Mutating a Minibinder Against a Chloroflexota Cyclase/Dehydrase

The target is a cyclase/dehydrase from Chloroflexota.

Target sequence: MQATNSIFIKAPPEKIMDLVGNVQRWQEYLPHYRYVRALGDDGSVRTFEMGASRSGIPVSWVAEFQAFPESHKLRFTHVGGITKGMYVEWRLMPSKGGTNVEIYHDLRLRWPPVFRQIGELVITKLFIEHIASRTLRRFKELAESSEERHSQNEN

Starting binder sequence: NNLSPEERQALKEEIDRILAQMFIALNYTMSAMEKGDPAGTRKHARRVGELVPQLTATVRRLNQ

All structures and binding effects described here are computed estimates, which only experiments could confirm.

Trial 1. In the binder's first helix, Asp16 forms a salt bridge with target Arg54, and Leu19 rests on target Val122, Lys125 and Leu126. What do D16E and L19V do? Result: Predicted binding is much weaker, and the binder cannot be placed reliably. Glutamate keeps the charge but lengthens the side chain, while valine may be too short to reach the target helix. The starting design remains the template, the best design so far, on which the next mutations are made.

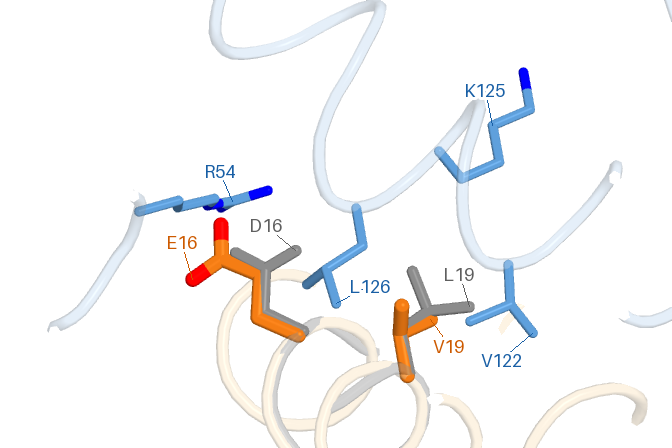
D16E and L19V overlaid on the template's pose near target Arg54, Val122, Lys125 and Leu126, with old side chains gray, new ones orange and target residues blue. Here and below, any dashes link polar atoms that lie close in one sampled model; the text counts only contacts that most of the models share.

Trial 2. Beside the binder's Leu19, Ala20 only grazes target Ile57 and Leu126. How does the pair L19I and A20I fare? Result: It is predicted to impair binding severely, leaving no dependable pose. Isoleucine branches close to the backbone, so it may fit differently from leucine at 19 or crowd the space at 20.

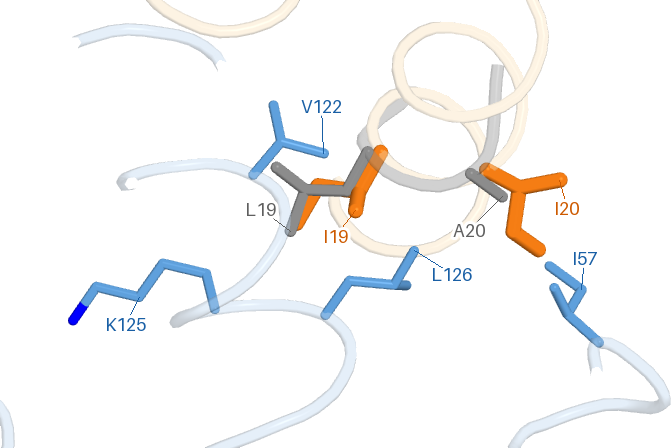
L19I and A20I overlaid on the template's pose, with target Ile57, Val122, Lys125 and Leu126.

Trial 3. Binder Thr29 lies against target Phe115, while Ala39, in the second helix, makes no lasting target contact. What follows from T29V and A39E? Result: Predicted affinity is essentially unchanged, and the template stays. Val29 still meets Phe115, and Glu39 stays clear of the target. Binder Leu26 gains contact with Phe115 and Met30 with target Pro112, to no evident benefit. Valine's similarity in shape to threonine probably makes it an easy substitute.

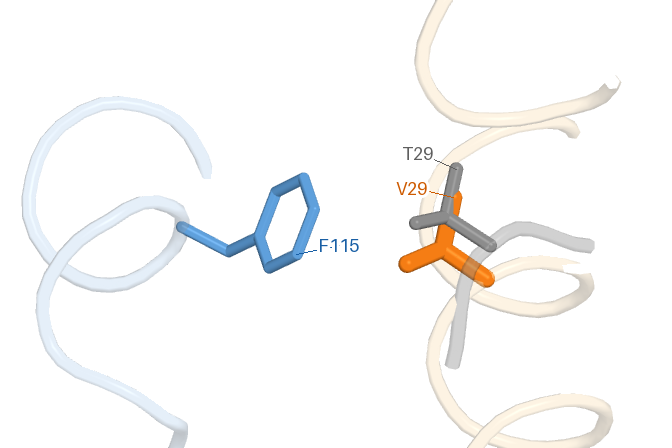
T29V beside target Phe115.

Trial 4. Binder Met22 touches target Ile118 and Val122, and Phe23 sits among target Ile57, Ile82, Ile123, Leu126 and Phe127. What happens when M22F and F23M exchange them? Result: Predicted affinity is far lower, with no trustworthy pose, so the exchange is dropped. The composition is the same, but a flexible methionine probably fills the hydrophobic pocket less well than a ring, and phenylalanine may be too bulky at 22.

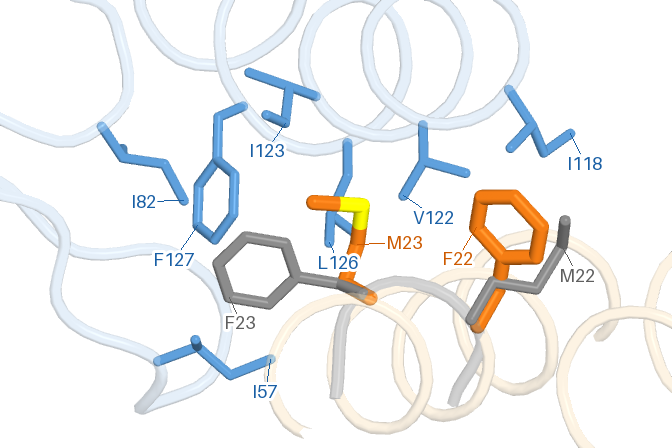
M22F and F23M overlaid on the template's pose, with target Ile57, Ile82, Ile118, Val122, Ile123, Leu126 and Phe127.

Trial 5. Binder Phe23 occupies that hydrophobic pocket, and Ala45, in the second helix, touches target Phe115. What is the effect of F23Y and A45S, which each add a hydroxyl? Result: Predicted binding is stronger, and this variant becomes the template. Tyr23 keeps the same pocket partners, and Ser45 still touches Phe115. The contacts do not explain the gain, and neither mutation can be credited alone.

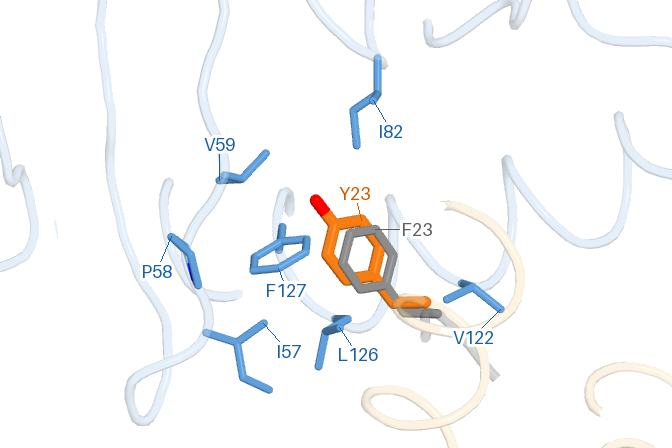
F23Y among target Ile57, Pro58, Val59, Ile82, Val122, Leu126 and Phe127.

Trial 6. Binder Leu19 covers target Val122, Lys125 and Leu126, while Leu26 reaches target Trp111, Ile118 and Val122. How do L19K and L26V affect binding? Result: They are predicted to diminish it sharply and are discarded. No credible pose emerges. Lysine would bring a positive charge onto a largely nonpolar patch next to Lys125, and the shorter valine could leave a gap at 26.

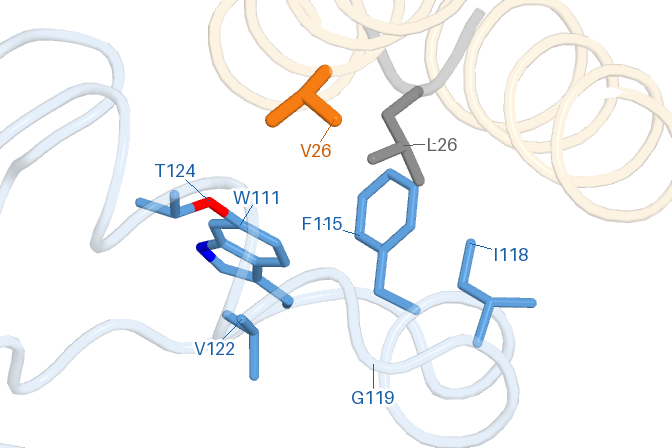
L26V near target Trp111, Phe115, Ile118, Gly119, Val122 and Thr124.

Trial 7. Binder Asp16 pairs with target Arg54, and Ala20 brushes target Ile57 and Leu126. What comes of D16Y and A20V? Result: Predicted affinity is much lower, and the template is retained. The binder shifts, with Tyr16 lying against Arg54 and Leu126 and Val20 making only glancing contacts. Binder Glu13 takes over the salt bridge and hydrogen-bonds to target Ser55, while binder Arg17 meets Ile57. However, binder Leu19 loses target Val122 and Lys125, and Met22 loses target Ile118. The new contacts apparently cannot make up for the disturbed packing.

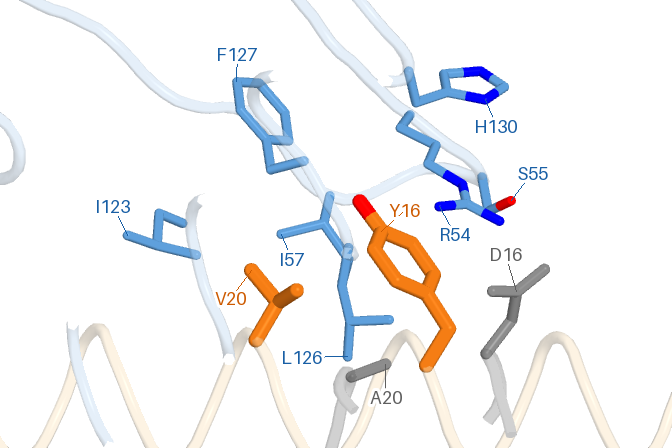
D16Y and A20V with target Arg54, Ser55, Ile57, Ile123, Leu126, Phe127 and His130.

Trial 8. Binder Tyr23 fills the pocket around target Ile57 and Phe127, and Ser45 touches target Phe115. What do Y23F and S45W do? Result: Predicted binding is far weaker, so neither is kept. Phe23 retains the pocket contacts, and Trp45 spreads over target Val114, Phe115 and Ile118. Binder Val48 gains Ile118 as Met22 loses it. Because phenylalanine already suited the pocket in the starting design, the bulky tryptophan is the likelier cause.

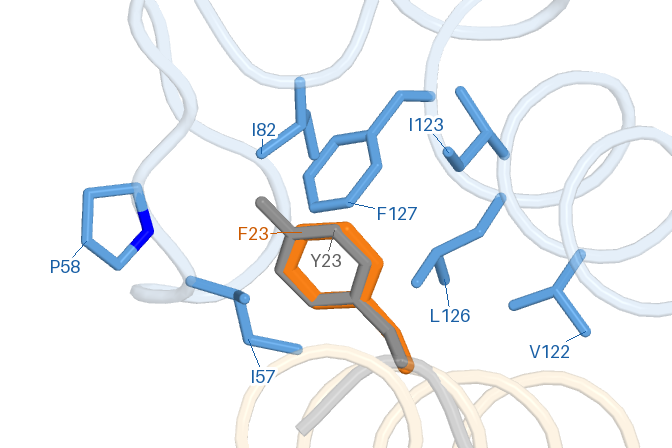
Y23F among target Ile57, Pro58, Ile82, Val122, Ile123, Leu126 and Phe127.

Trial 9. Binder Leu19 sits on target Val122, Lys125 and Leu126, and Met30 lies against target Trp111 and Phe115. How does the design respond to L19Y and M30A? Result: The pair is predicted to impair binding greatly and is set aside. Tyr19 keeps leucine's partners, but Ala30 reaches only Trp111. Binder Met33 also loses Phe115, and Met22 loses target Ile118. Thinner packing around Phe115 is a plausible cause, though the ring at 19 may contribute.

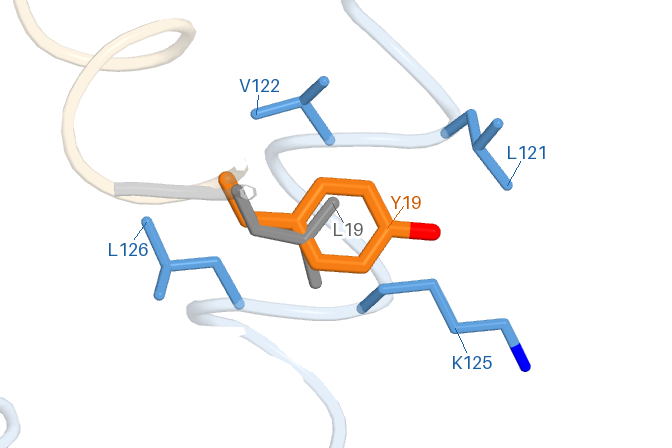
L19Y with target Leu121, Val122, Lys125 and Leu126.

Trial 10. With binder Leu19 on the target helix at Val122, Lys125 and Leu126, and Ser45 against target Phe115, what is the effect of L19F and S45A? Result: Predicted affinity is lower, and the template stands. Phe19 adds target Leu121 to its partners, Ala45 still touches Phe115, and binder Tyr23 gains a hydrogen bond to the backbone of target Pro58. These additions do not explain a decline. The ring may fit less well than leucine, or the serine may have been helping.

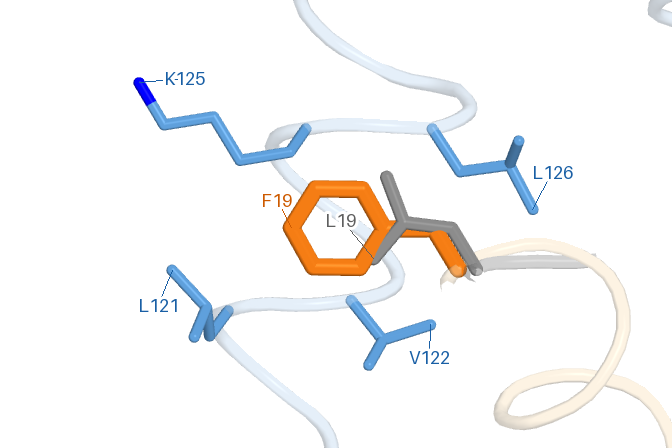
L19F with target Leu121, Val122, Lys125 and Leu126.

Trial 11. Binder Leu19 and Tyr23 both contact target Leu126, with Tyr23 extending toward target Ile57 and Ile82. What happens with L19A and Y23E? Result: Predicted binding is drastically weaker, with no reliable placement, and the variant is dropped. Alanine removes much of the nonpolar surface at 19, and glutamate would put a charge in a hydrophobic pocket. Either could be costly.

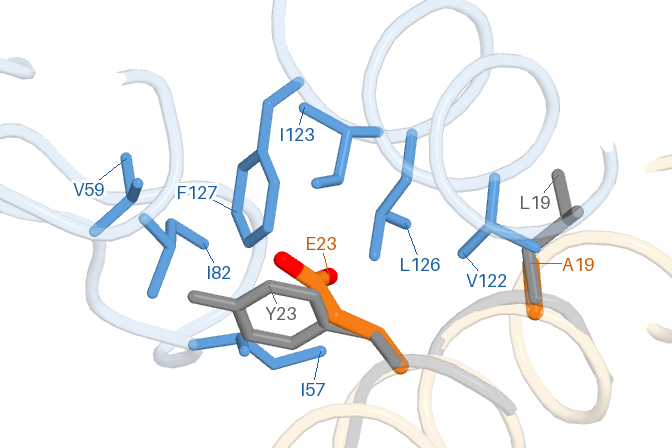
L19A and Y23E overlaid on the template's pose, with target Ile57, Val59, Ile82, Val122, Ile123, Leu126 and Phe127.

Trial 12. Binder Asp16 supplies the salt bridge to target Arg54, and Tyr23 supplies the ring in the pocket. How do D16N and Y23L fare? Result: The mutations are predicted to diminish binding steeply and are not kept. The pose becomes uncertain. Asparagine has aspartate's size without its charge, and leucine is hydrophobic without a broad, flat face, so both interactions may suffer.

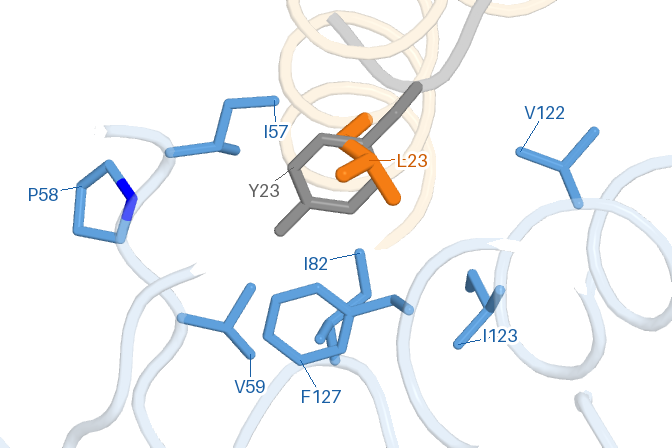
Y23L among target Ile57, Pro58, Val59, Ile82, Val122, Ile123 and Phe127.

Trial 13. Binder Met22 contacts target Ile118 and Val122, while Asn27, further along the first helix, just skims target Ile82. What follows from M22L and N27M? Result: Together they are predicted to boost binding, and both enter the template. Leu22 keeps Val122 but gives up Ile118, which binder Val52 now touches. Met27 packs against target Trp111. Replacing a polar amide with a nonpolar chain beside that ring plausibly helps, although its share cannot be separated from that of Leu22.

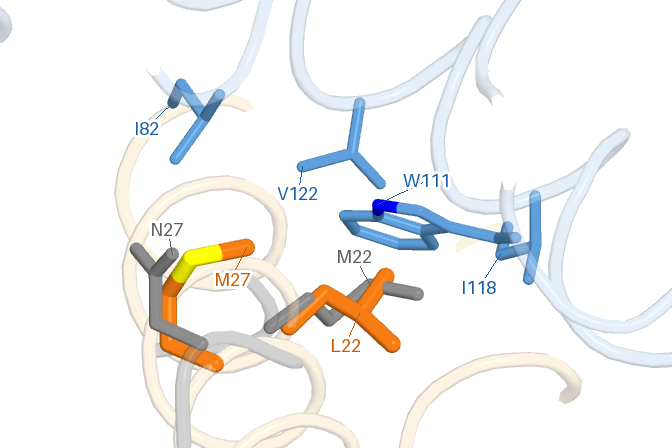
M22L and N27M with target Ile82, Trp111, Ile118 and Val122.

Trial 14. Binder Tyr23 sits in the pocket, and in this template Leu26 touches target Trp111, Phe115, Ile118 and Val122. What do Y23M and L26Y do? Result: Predicted affinity is much lower, no convincing pose is found, and the template stays. Methionine again removes the ring from the pocket, while tyrosine may be too large for the enclosed space at 26.

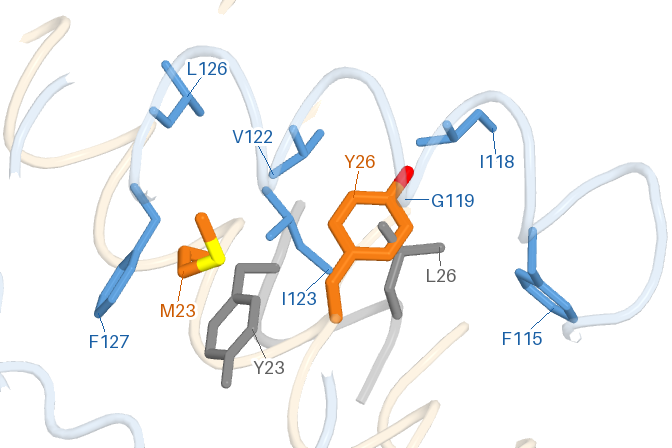
Y23M and L26Y with target Phe115, Ile118, Gly119, Val122, Ile123, Leu126 and Phe127.

Trial 15. Binder Ala20 lightly touches target Ile57 and Leu126, both of which also contact Tyr23. How does binding respond to A20E and Y23H? Result: The pair is predicted to impair it heavily and is discarded, with the binder's position left unresolved. Histidine is aromatic but smaller and more polar than tyrosine, and glutamate adds charge at the pocket's rim. Both seem poorly matched to these nonpolar surroundings.

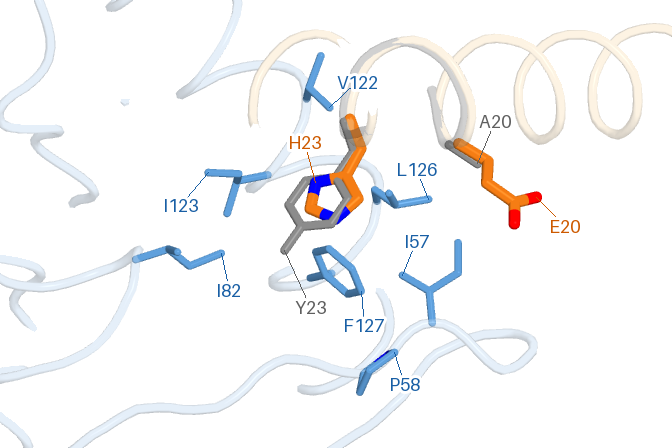
A20E and Y23H overlaid on the template's pose, with target Ile57, Pro58, Ile82, Val122, Ile123, Leu126 and Phe127.

Trial 16. Binder Leu22 touches target Val122, and Met33 lies against target Pro112 and Phe115. What is the effect of L22M and M33L? Result: Predicted binding is about the same, so the template is unchanged. Met22 regains target Ile118 as binder Val52 loses it, and Leu33 keeps only Phe115. Both positions appear to tolerate similar nonpolar residues. This hints that Met27 mattered more than Leu22 in trial 13, though the two mutations here could offset each other.

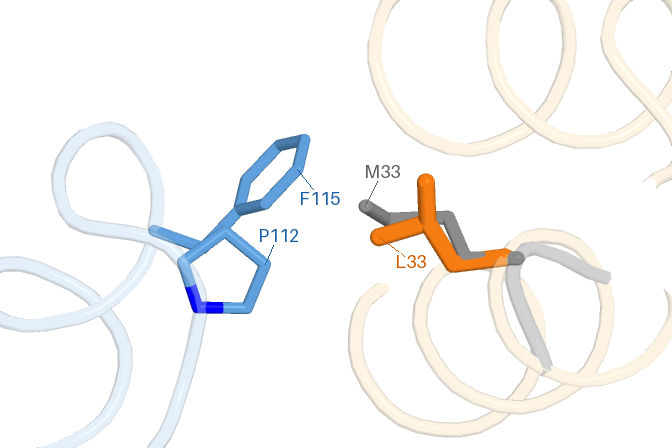
M33L beside target Pro112 and Phe115.

Trial 17. Binder Tyr23 contacts target Ile57, Ile82, Ile123, Leu126 and Phe127, and Met33 contacts target Pro112 and Phe115. What comes of Y23F and M33I? Result: Predicted affinity holds roughly level, and the template is retained. Phe23 keeps the pocket and adds target Val122, while Ile33 touches only Phe115. The ring at 23 seems to matter more than its hydroxyl, and the Pro112 contact at 33 appears dispensable.

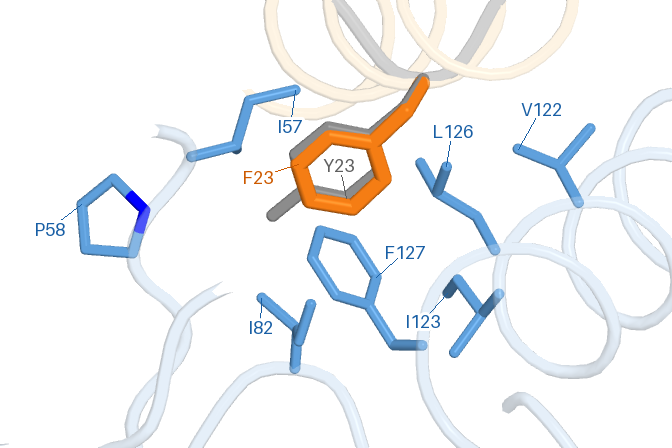
Y23F with target Ile57, Pro58, Ile82, Val122, Ile123, Leu126 and Phe127.

The best design overall comes from trial 13 and carries M22L, F23Y, N27M and A45S. Its interface is modelled with confidence, and its predicted binding is much stronger than that of the starting design.

Final binder sequence: NNLSPEERQALKEEIDRILAQLYIALMYTMSAMEKGDPAGTRKHSRRVGELVPQLTATVRRLNQ

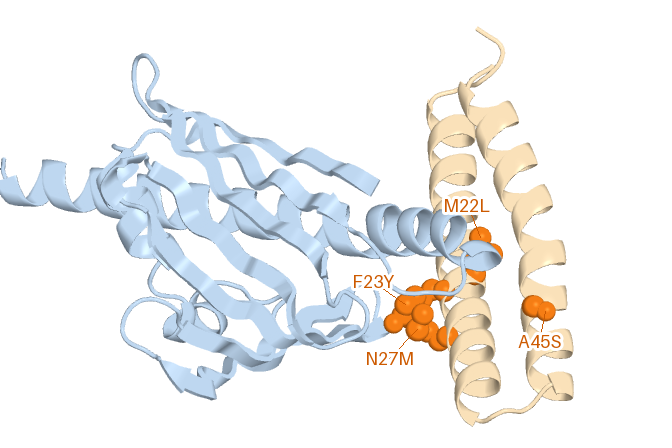
The final complex, with the target pale blue, the binder pale orange and side chains that differ from the start shown as orange spheres.

For this target, the predictions favor a largely hydrophobic face on the binder's first helix. Position 23 calls for tyrosine or phenylalanine in the pocket formed by target Ile57, Ile82, Ile123, Leu126 and Phe127. Leucine is preferred at 19, against target Val122, Lys125 and Leu126, and at 26, among target Trp111, Phe115, Ile118 and Val122. Aspartate at 16 provides the salt bridge to target Arg54, and leucine or methionine serves at 22.

Around target Trp111 and Phe115, the predictions favor methionine at binder positions 27 and 30, threonine or valine at 29, and methionine, leucine or isoleucine at 33. The second helix contributes a small serine at 45, against Phe115, and Val52, against Ile118.

Changes to avoid include replacing Asp16, Leu19 or Leu26, enlarging Ala20, putting histidine or a nonaromatic residue at 23, trimming Met30 and adding bulk at 22 or 45. Because mutations came in pairs, these preferences are inferences, firmest where a pattern recurs, as at positions 19 and 23.